# An antibody Fv against a Gilliamella apicola DUF2726 protein

The surface covered by this antibody Fv, on a DUF2726 domain-containing protein from Gilliamella apicola, consisted of an exposed strand, two helices and neighbouring loops, with charged side chains set among hydrophobic ones.

Target sequence: MTKPEQILFDRLKKAYPQENYTIGYKVALNRLVKPKHPNNKKRFELSKKIGSKSIDFVITDLSSKLLFLIELDDNSHNNQNAQKRALQKNKILENAGLKLYRFNVKSMPTVDELKVLLQNKEKSISA

Starting design: VH: QVQLVQSGAEMKKPGSSVKVSCKASGGDFLLNIYDWVRQAPGQGLEWMGGIYPFRGTTKYAEKFQGRLTITADRATNTAYMELSSLRFEDTAIYYCARRDVMNIYKQYYDYWGQGTLVTVSS VL: DIVMTQSPLSLPVTPGEPASISCRSNQSYLNSNGLIVVNWYLQRPGQSPQVLIYFISNRAPGVPDRFSGSGSGTDFTLKISRVEAEDVGVYYCMQLVDSIATFGPGTKVDIK

Predicted starting complex, target first:
């Protein structure tokens, strides 16, 4: 866990007390979404795009209902290949009906922003 | 659903001020940026400035610095712009527009108000 | 100062034909996240603008797949593969550099 990731994780713990929530770190994308397509070739291509990708932070309630997803980006890896991977991950999650929140390490959400975010996302995320 | 509803058309004289409201409903007022964009008759879109209500931070285009004030009221989910020392060339349709701060790859105006015509004439 | 230009400024089209609009910035601008944020908006007659393309090449929700965006550095392009009657209006590119938004002058697309 990088220093910015540790800072965000500490903020997540304050905003989402572990008595009521679970915070997953580096959760495999294939545990969150499954390829769905009647064509076998297209299902296989989707599975390869999901591949070994992970989500930095996943927040669930105590019944394992998915509440929301957070990615933390930094500028040292911000090139065209990294941007393509980020956009592909966004698209995979959007197609699965999951909203991904994505922040830069220089502008991470505050604890209070995270609390507001949780309230809205419990209404919009289906488990 | 998110909806941005602006105040009605205004007739103003040169040298006066106008205050336009933009009421947000159906969404997260605090965690979005609300920009003001104007369009003079027959002209293109011109960004004026914006506010992030949660932190209260504002930014203004240099052209409007000193006579534009943008505020937000968290209790009514309403953003405001006030433009002072009005001139004939300030005649325009004034739009509010909302953009996301929660995904750095999705920075675009996803909802726009209906526009407010401000006419400056003597 | 950020300057965005568009070409052409007026684009008469025949329904069913392709259309292409060019947008250029005066230099390459990266925001504080190291990103080039260029979006495309359509303003139909008598309406507020609406987003078509964000982050250079991504279609916004509900935007038909006949719209596509591309580009890098200082040069950006919006393409319409088959123009339809409802595509009439003014197309604006816009670059966002942190809090500062800069619109191009617009391209008026109209049916011949």
């Amino acid at each position: 866990m990088t220093k910015p990731e540790q800072i965000l994780f500490d903020r997540l713990k304050k905003a989402y007390p572990q008595e009521n929530y679970t915070i997953g770190y580096k959760v495999a994308l294939n545990r969150l979404v499954k390829p769905k397509h009647p064509n076998n070739k297209k299902r296989f291509e989707l599975s390869k795009k999901i591949g070994s990708k992970s989500i930095d932070f996943v927040i669930t309630d105590l019944s394992s209902k998915l509440l929301f997803l957070i990615e933390l980006d930094d500028n040292s890896h911000n090139n065209q290949n990294a941007q393509k991977r980020a956009l592909q991950k966004n698209k995979i999650l959007e197609n699965a009906g999951l909203k991904l929140y994505r922040f830069n390490v220089k502008s991470m959400p505050t604890v209070d922003e995270l609390k507001v975010l949780l309230q809205n996302k419990e209404k919009s995320i289906s488990a | 659903q998110v909806q941005l509803v602006q105040s009605g058309a205004e007739m103003k004289k040169p040298g006066s001020s106008v205050k336009v409201s933009c009421k947000a409903s159906g969404g997260d007022f605090l965690l979005n940026i609300y920009d003001w964009v104007r369009q003079a008759p027959g002209q293109g879109l011109e960004w004026m400035g914006g506010i992030y209500p949660f932190r209260g931070t504002t930014k203004y285009a240099e052209k409007f610095q000193g006579r534009l004030t943008i505020t937000a009221d968290r209790a009514t989910n309403t953003a405001y712009m006030e433009l002072s020392s009005l001139r004939f060339e300030d005649t325009a349709i004034y739009y509010c527009a909302r953009r996301d701060v929660m995904n750095i790859y999705k920075q675009y105006y996803d909802y726009w108000g209906q526009g407010t015509l401000v006419t400056v004439s003597s | 100062d950020i300057v965005m230009t568009q070409s052409p400024l007026s684009l008469p089209v025949t329904p069913g034909e392709p259309a292409s609009i060019s947008c250029r910035s005066n230099q390459s601008y990266l925001n504080s996240n190291g990103l080039i944020v260029v979006n495309w908006y359509l303003q139909r007659p008598g309406q507020s603008p609406q987003v078509l393309i964000y982050f250079i090449s991504n279609r916004a929700p509900g935007v038909p797949d006949r719209f596509s965006g591309s580009g890098s550095g200082t040069d950006f392009t919006l393409k319409i593969s088959r123009v339809e009657a409802e595509d009439v209006g003014v197309y604006y590119c816009m670059q966002l550099v942190d809090s500062i938004a800069t619109f191009g002058p617009g391209t008026k697309v109209d049916i011949k």

Every structure and verdict on binding here was a computed prediction, untested by experiment. Numbering is sequential along each chain; binder residues carry VH or VL, and unprefixed residues belong to the target.

At the start, VH CDR-H1 and CDR-H2 met the helix bearing E113 and V116, CDR-H3 lay along the R102 strand, and VL reached the helix bearing Q83 and L87. Each step was made on the running best and compared with it.

## The R102 strand and its flanking helices

Step 1, VH F54P + VH Y105D + VL N58R, ranked far worse. VH F54 had rested against D112, E113 and V116, and VH Y105 against Q83, A86, L87 and R102, while VL N58 only grazed L87. The variant could not be placed reliably. Losing two aromatic surfaces was a plausible cause, though no mutation was isolated.

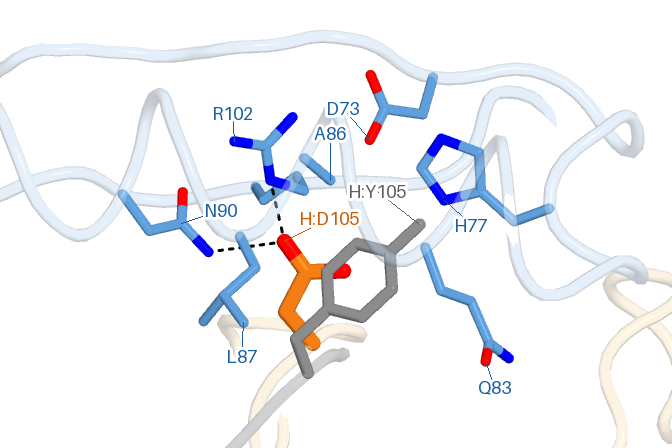
VH Y105D, with the old side chain gray, the new one orange, and target residues including Q83, L87 and R102 blue. Each close-up shows one of several predicted models, with close polar atoms joined by dashes; some don't hold up in repeat predictions, and the text doesn't count them.

Step 2, VH N103D, was predicted to diminish binding. The asparagine had packed against R102. An aspartate might be expected to pair with that arginine, but no dependable pose emerged in this background, so contacts could not explain the loss.

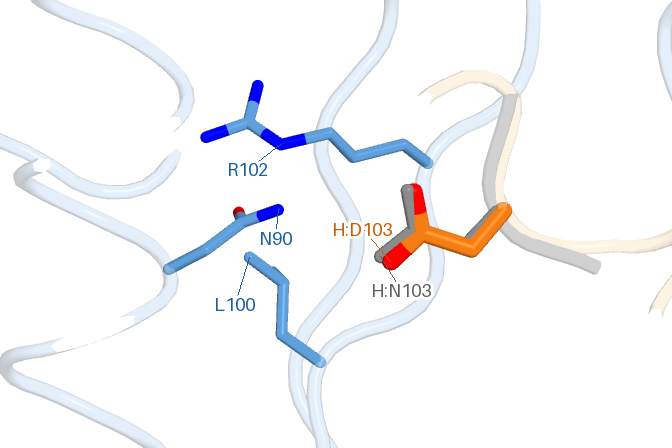
VH N103D beside target N90, L100 and R102.

In step 3, VH L31F + VH F54L + VL L35I ranked about the same. VH L31 had touched E113, V116 and L117, whereas phenylalanine kept only L117. VH L54 kept only E113, VL I35 loosened from Q83, and VH Y52 lost its hydrogen bond to E113. Apparently these hydrophobic replacements were tolerated despite sparser contact.

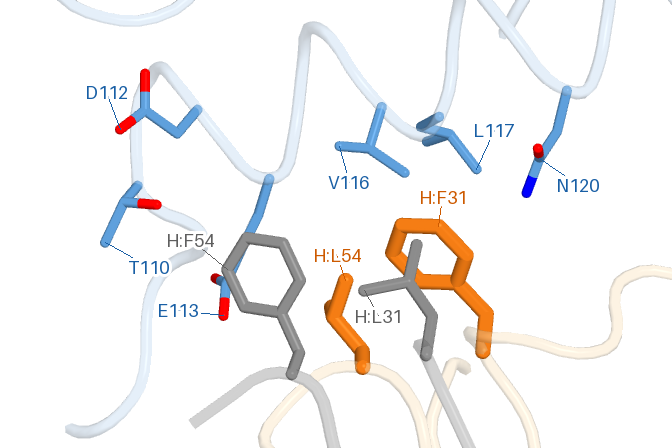
VH L31F + VH F54L near target E113, V116 and L117.

Step 4, VL L35Y, left predicted binding essentially unchanged. Tyrosine lay against Q83 as leucine had. Elsewhere, VH M102 reached L117 and VH Y105 hydrogen-bonded to D73, while VL F55 lost its packing with L87, perhaps an even trade.

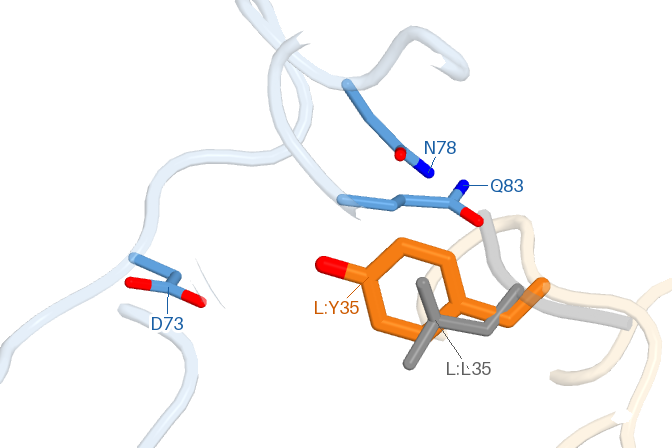
VL L35Y with target D73, N78 and Q83.

Step 5, VH R55K + VH N103S + VH K106R, gave a far poorer predicted binder. VH R55 had formed a salt bridge with E113, VH N103 had leaned on R102, and VH K106 had brushed E94. No trustworthy pose showed what replaced these contacts. Every charge was preserved, suggesting that side-chain shape or hydrogen-bond geometry mattered somewhere in the set.

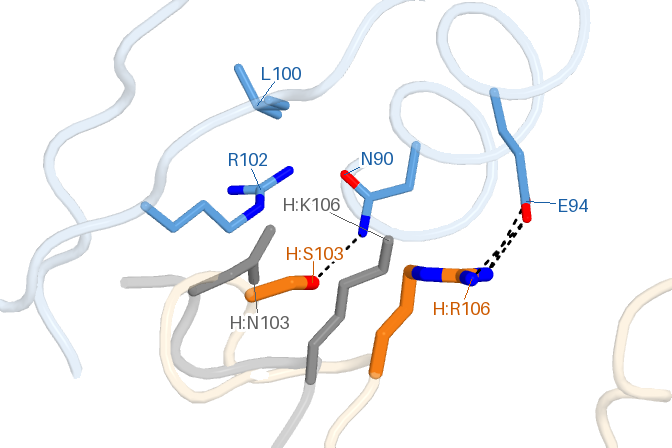
VH N103S + VH K106R near target E94 and R102.

With step 6, VH M102F + VL N31D + VL L35F, the design ranked better and replaced the starting design as the running best. VH M102 had touched Y101 and F103 and made a backbone hydrogen bond with R102. Phenylalanine gave up that bond and settled against F103 and P109, rings that plausibly suited an aromatic partner. VL F35 packed against N78 instead of Q83, and VL position 31 had no steady contact before or after. Credit could not be divided among the mutations.

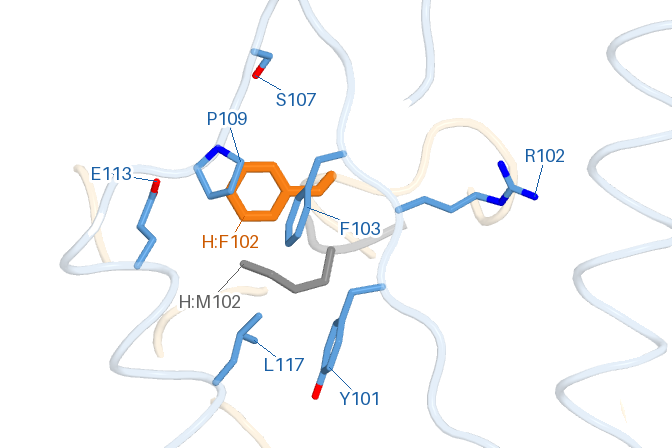
VH M102F among target Y101, R102, F103 and P109.

Step 7, VH L30K + VH N103T + VH I104R, was predicted to diminish binding sharply. VH K30 firmed up a faint contact with V116, VH R104 turned a glancing contact with D73 into a salt bridge, and VH F102 recovered the backbone bond to R102. However, VH T103 left R102 and merely skimmed L100 and Y101. That loss, or the cost of desolvating new charges, may have outweighed the gains; the contacts alone did not explain so large a drop.

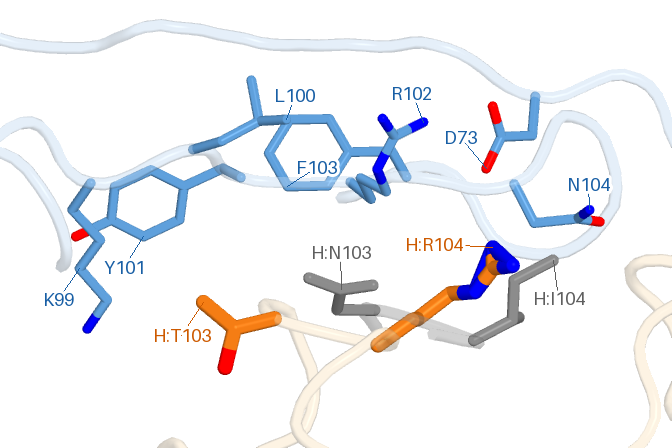
VH I104R + VH N103T with target D73, L100, Y101 and R102.

## The E113 helix and the loop beyond it

Step 8, VH L31K + VH Y52H + VH R55T, ranked far worse. All the original residues had met E113: VH L31 by packing, VH Y52 by a hydrogen bond and VH R55 by a salt bridge. The variant's placement was uncertain. Threonine could not supply the bridge, and lysine probably suited the hydrophobic V116 and L117 less well than leucine had.

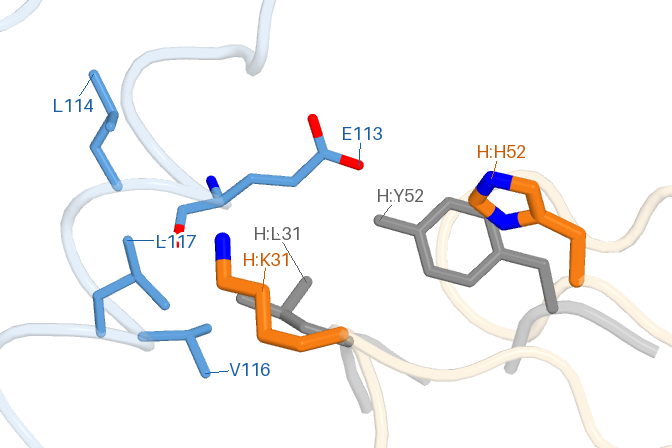
VH L31K + VH Y52H, laid onto the earlier design's pose, near target E113, V116 and L117.

Step 9 combined VH Y52I + VH F54Q + VL R59K and produced a much poorer predicted binder. VH I52 lost the hydrogen bond to E113, and VH Q54 retained E113 but let go of D112 and V116. VL position 59 had no steady contact in either form. Step 3 had shed the same hydrogen bond without penalty, so polar glutamine at VH position 54 was a reasonable, unproven suspect.

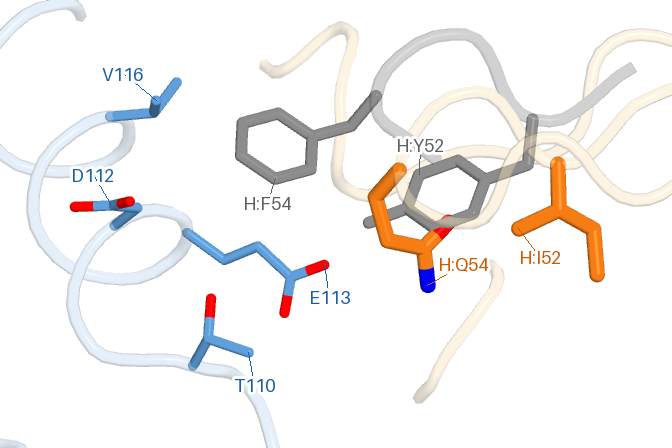
VH F54Q + VH Y52I beside target D112, E113 and V116.

In step 10, VH D28N was predicted to boost binding and joined the running best. Aspartate had hydrogen-bonded to N120; asparagine packed against it instead, and VH L31 lost its packing with E113. This gain belonged to a single mutation. A neutral amide may have cost less to desolvate than a carboxylate, or been more welcome near the acidic helix.

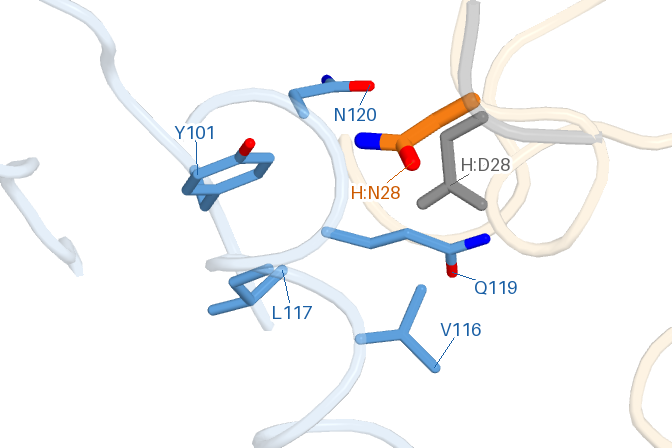
VH D28N near target V116, Q119 and N120.

## CDR-H2 and CDR-H3 across helix and strand

Step 11, VH F54Y + VH N103D + VH I104H, ranked about level with the running best and was not kept. VH D103 added a salt bridge and a backbone hydrogen bond to the existing packing with R102. Meanwhile, VH Y54 lost V116, VH F102 lost E113, and VH position 104 remained marginal. Gains at the strand may have offset losses at the helix.

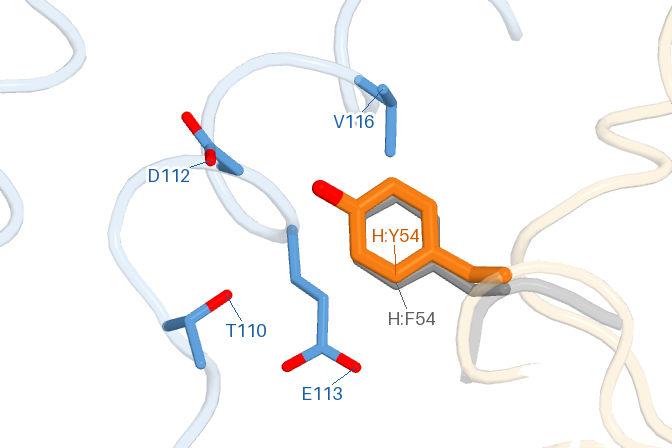
VH F54Y with target D112, E113 and V116.

Step 12, VH F54M + VL F35I + VL A60L, yielded a better predicted binder, and the whole set was carried forward. Flexible, nonpolar methionine preserved the packing with D112, E113 and V116. VL I35 only brushed N78 and Q83, where phenylalanine had pressed against N78. VL position 60 still made no steady contact, although nearby VL N58 gained packing with L87. These modest shifts did not reveal which mutation helped.

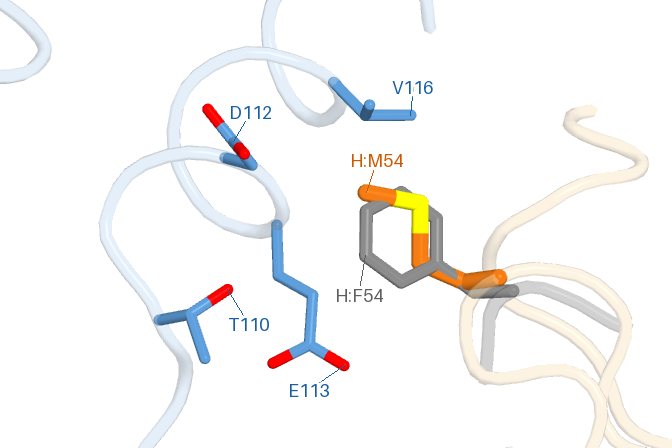
VH F54M beside target D112, E113 and V116.

Step 13, VH Y52P + VH N103D + VL G34A, ranked better and became the running best. VH D103 kept the packing against R102, added a salt bridge to it and hydrogen-bonded to N90. Proline surrendered the tyrosine's bond to E113, but VH R55 now packed against E113 and hydrogen-bonded to S107 and the M108 backbone, perhaps using the vacated space. VL A34 gained a faint touch on Q83. VH N103D had now appeared in worse, level and better variants, so its value seemed to depend on the surrounding sequence.

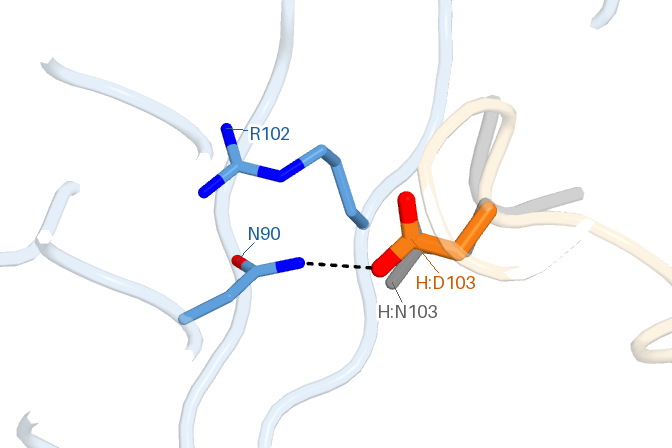
VH N103D with target N90 and R102.

Step 14, VH M54N + VH R55Y + VH D103H, was predicted to diminish binding greatly. It replaced the methionine lying against the helix and both charged partners of E113 and R102. No reliable pose was found, but removing the salt bridges along with a hydrophobic contact offered a likely explanation.

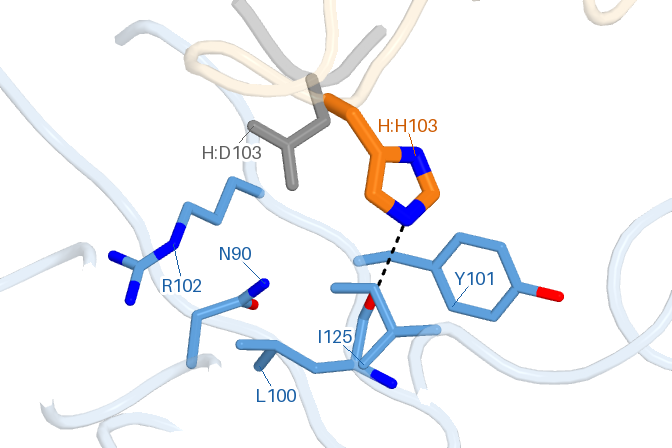
VH D103H near target N90, L100 and R102.

## The whole interface

The design from step 13 was the overall best and ranked far better than the start. It carried VH D28N + VH Y52P + VH F54M + VH M102F + VH N103D, together with VL N31D + VL G34A + VL L35I + VL A60L.

Final design: VH: QVQLVQSGAEMKKPGSSVKVSCKASGGNFLLNIYDWVRQAPGQGLEWMGGIPPMRGTTKYAEKFQGRLTITADRATNTAYMELSSLRFEDTAIYYCARRDVFDIYKQYYDYWGQGTLVTVSS VL: DIVMTQSPLSLPVTPGEPASISCRSNQSYLDSNAIIVVNWYLQRPGQSPQVLIYFISNRLPGVPDRFSGSGSGTDFTLKISRVEAEDVGVYYCMQLVDSIATFGPGTKVDIK

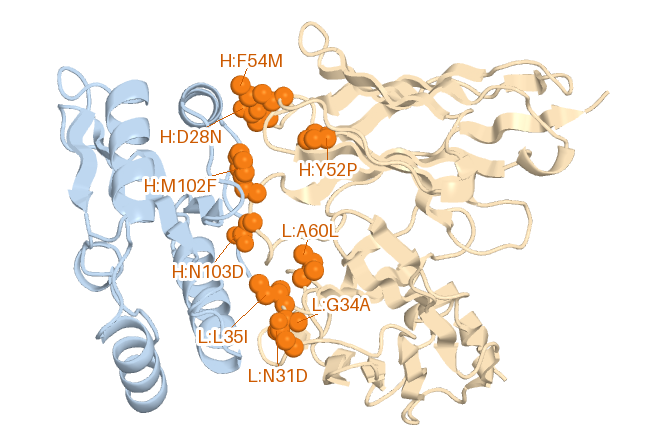
The final complex, with the target pale blue, the binder pale orange and side chains that differ from the start as orange spheres.

Along the E113 helix, the predictions favored hydrophobic side chains over V116 and L117, with leucine at VH 31 and methionine or phenylalanine at VH 54. They also favored arginine at VH 55 to pair with E113, and neutral asparagine at VH 28 beside N120, the only gain traced to one mutation.

At the strand, the favored combination placed an aromatic ring at VH 102 against F103 and P109, and aspartate at VH 103 against R102 and N90, although that aspartate ranked worse alone in the starting design. VH Y105, VL I35 and VL F55 supplied aromatic or aliphatic packing along the Q83 helix. Salt bridges from VH K106 to E94 and from VH R98 to E122 extended the confidently modelled interface.

The predictions disfavored combinations that put polar or charged residues at VH 31, strongly polar amides at VH 54, aspartate at VH 105, or anything tried in place of VH R55. Those warnings came from grouped mutations, so none convicted a single change. An added salt bridge did not guarantee a better rank: the best predicted binder paired the target's charges while keeping its hydrophobic patches covered.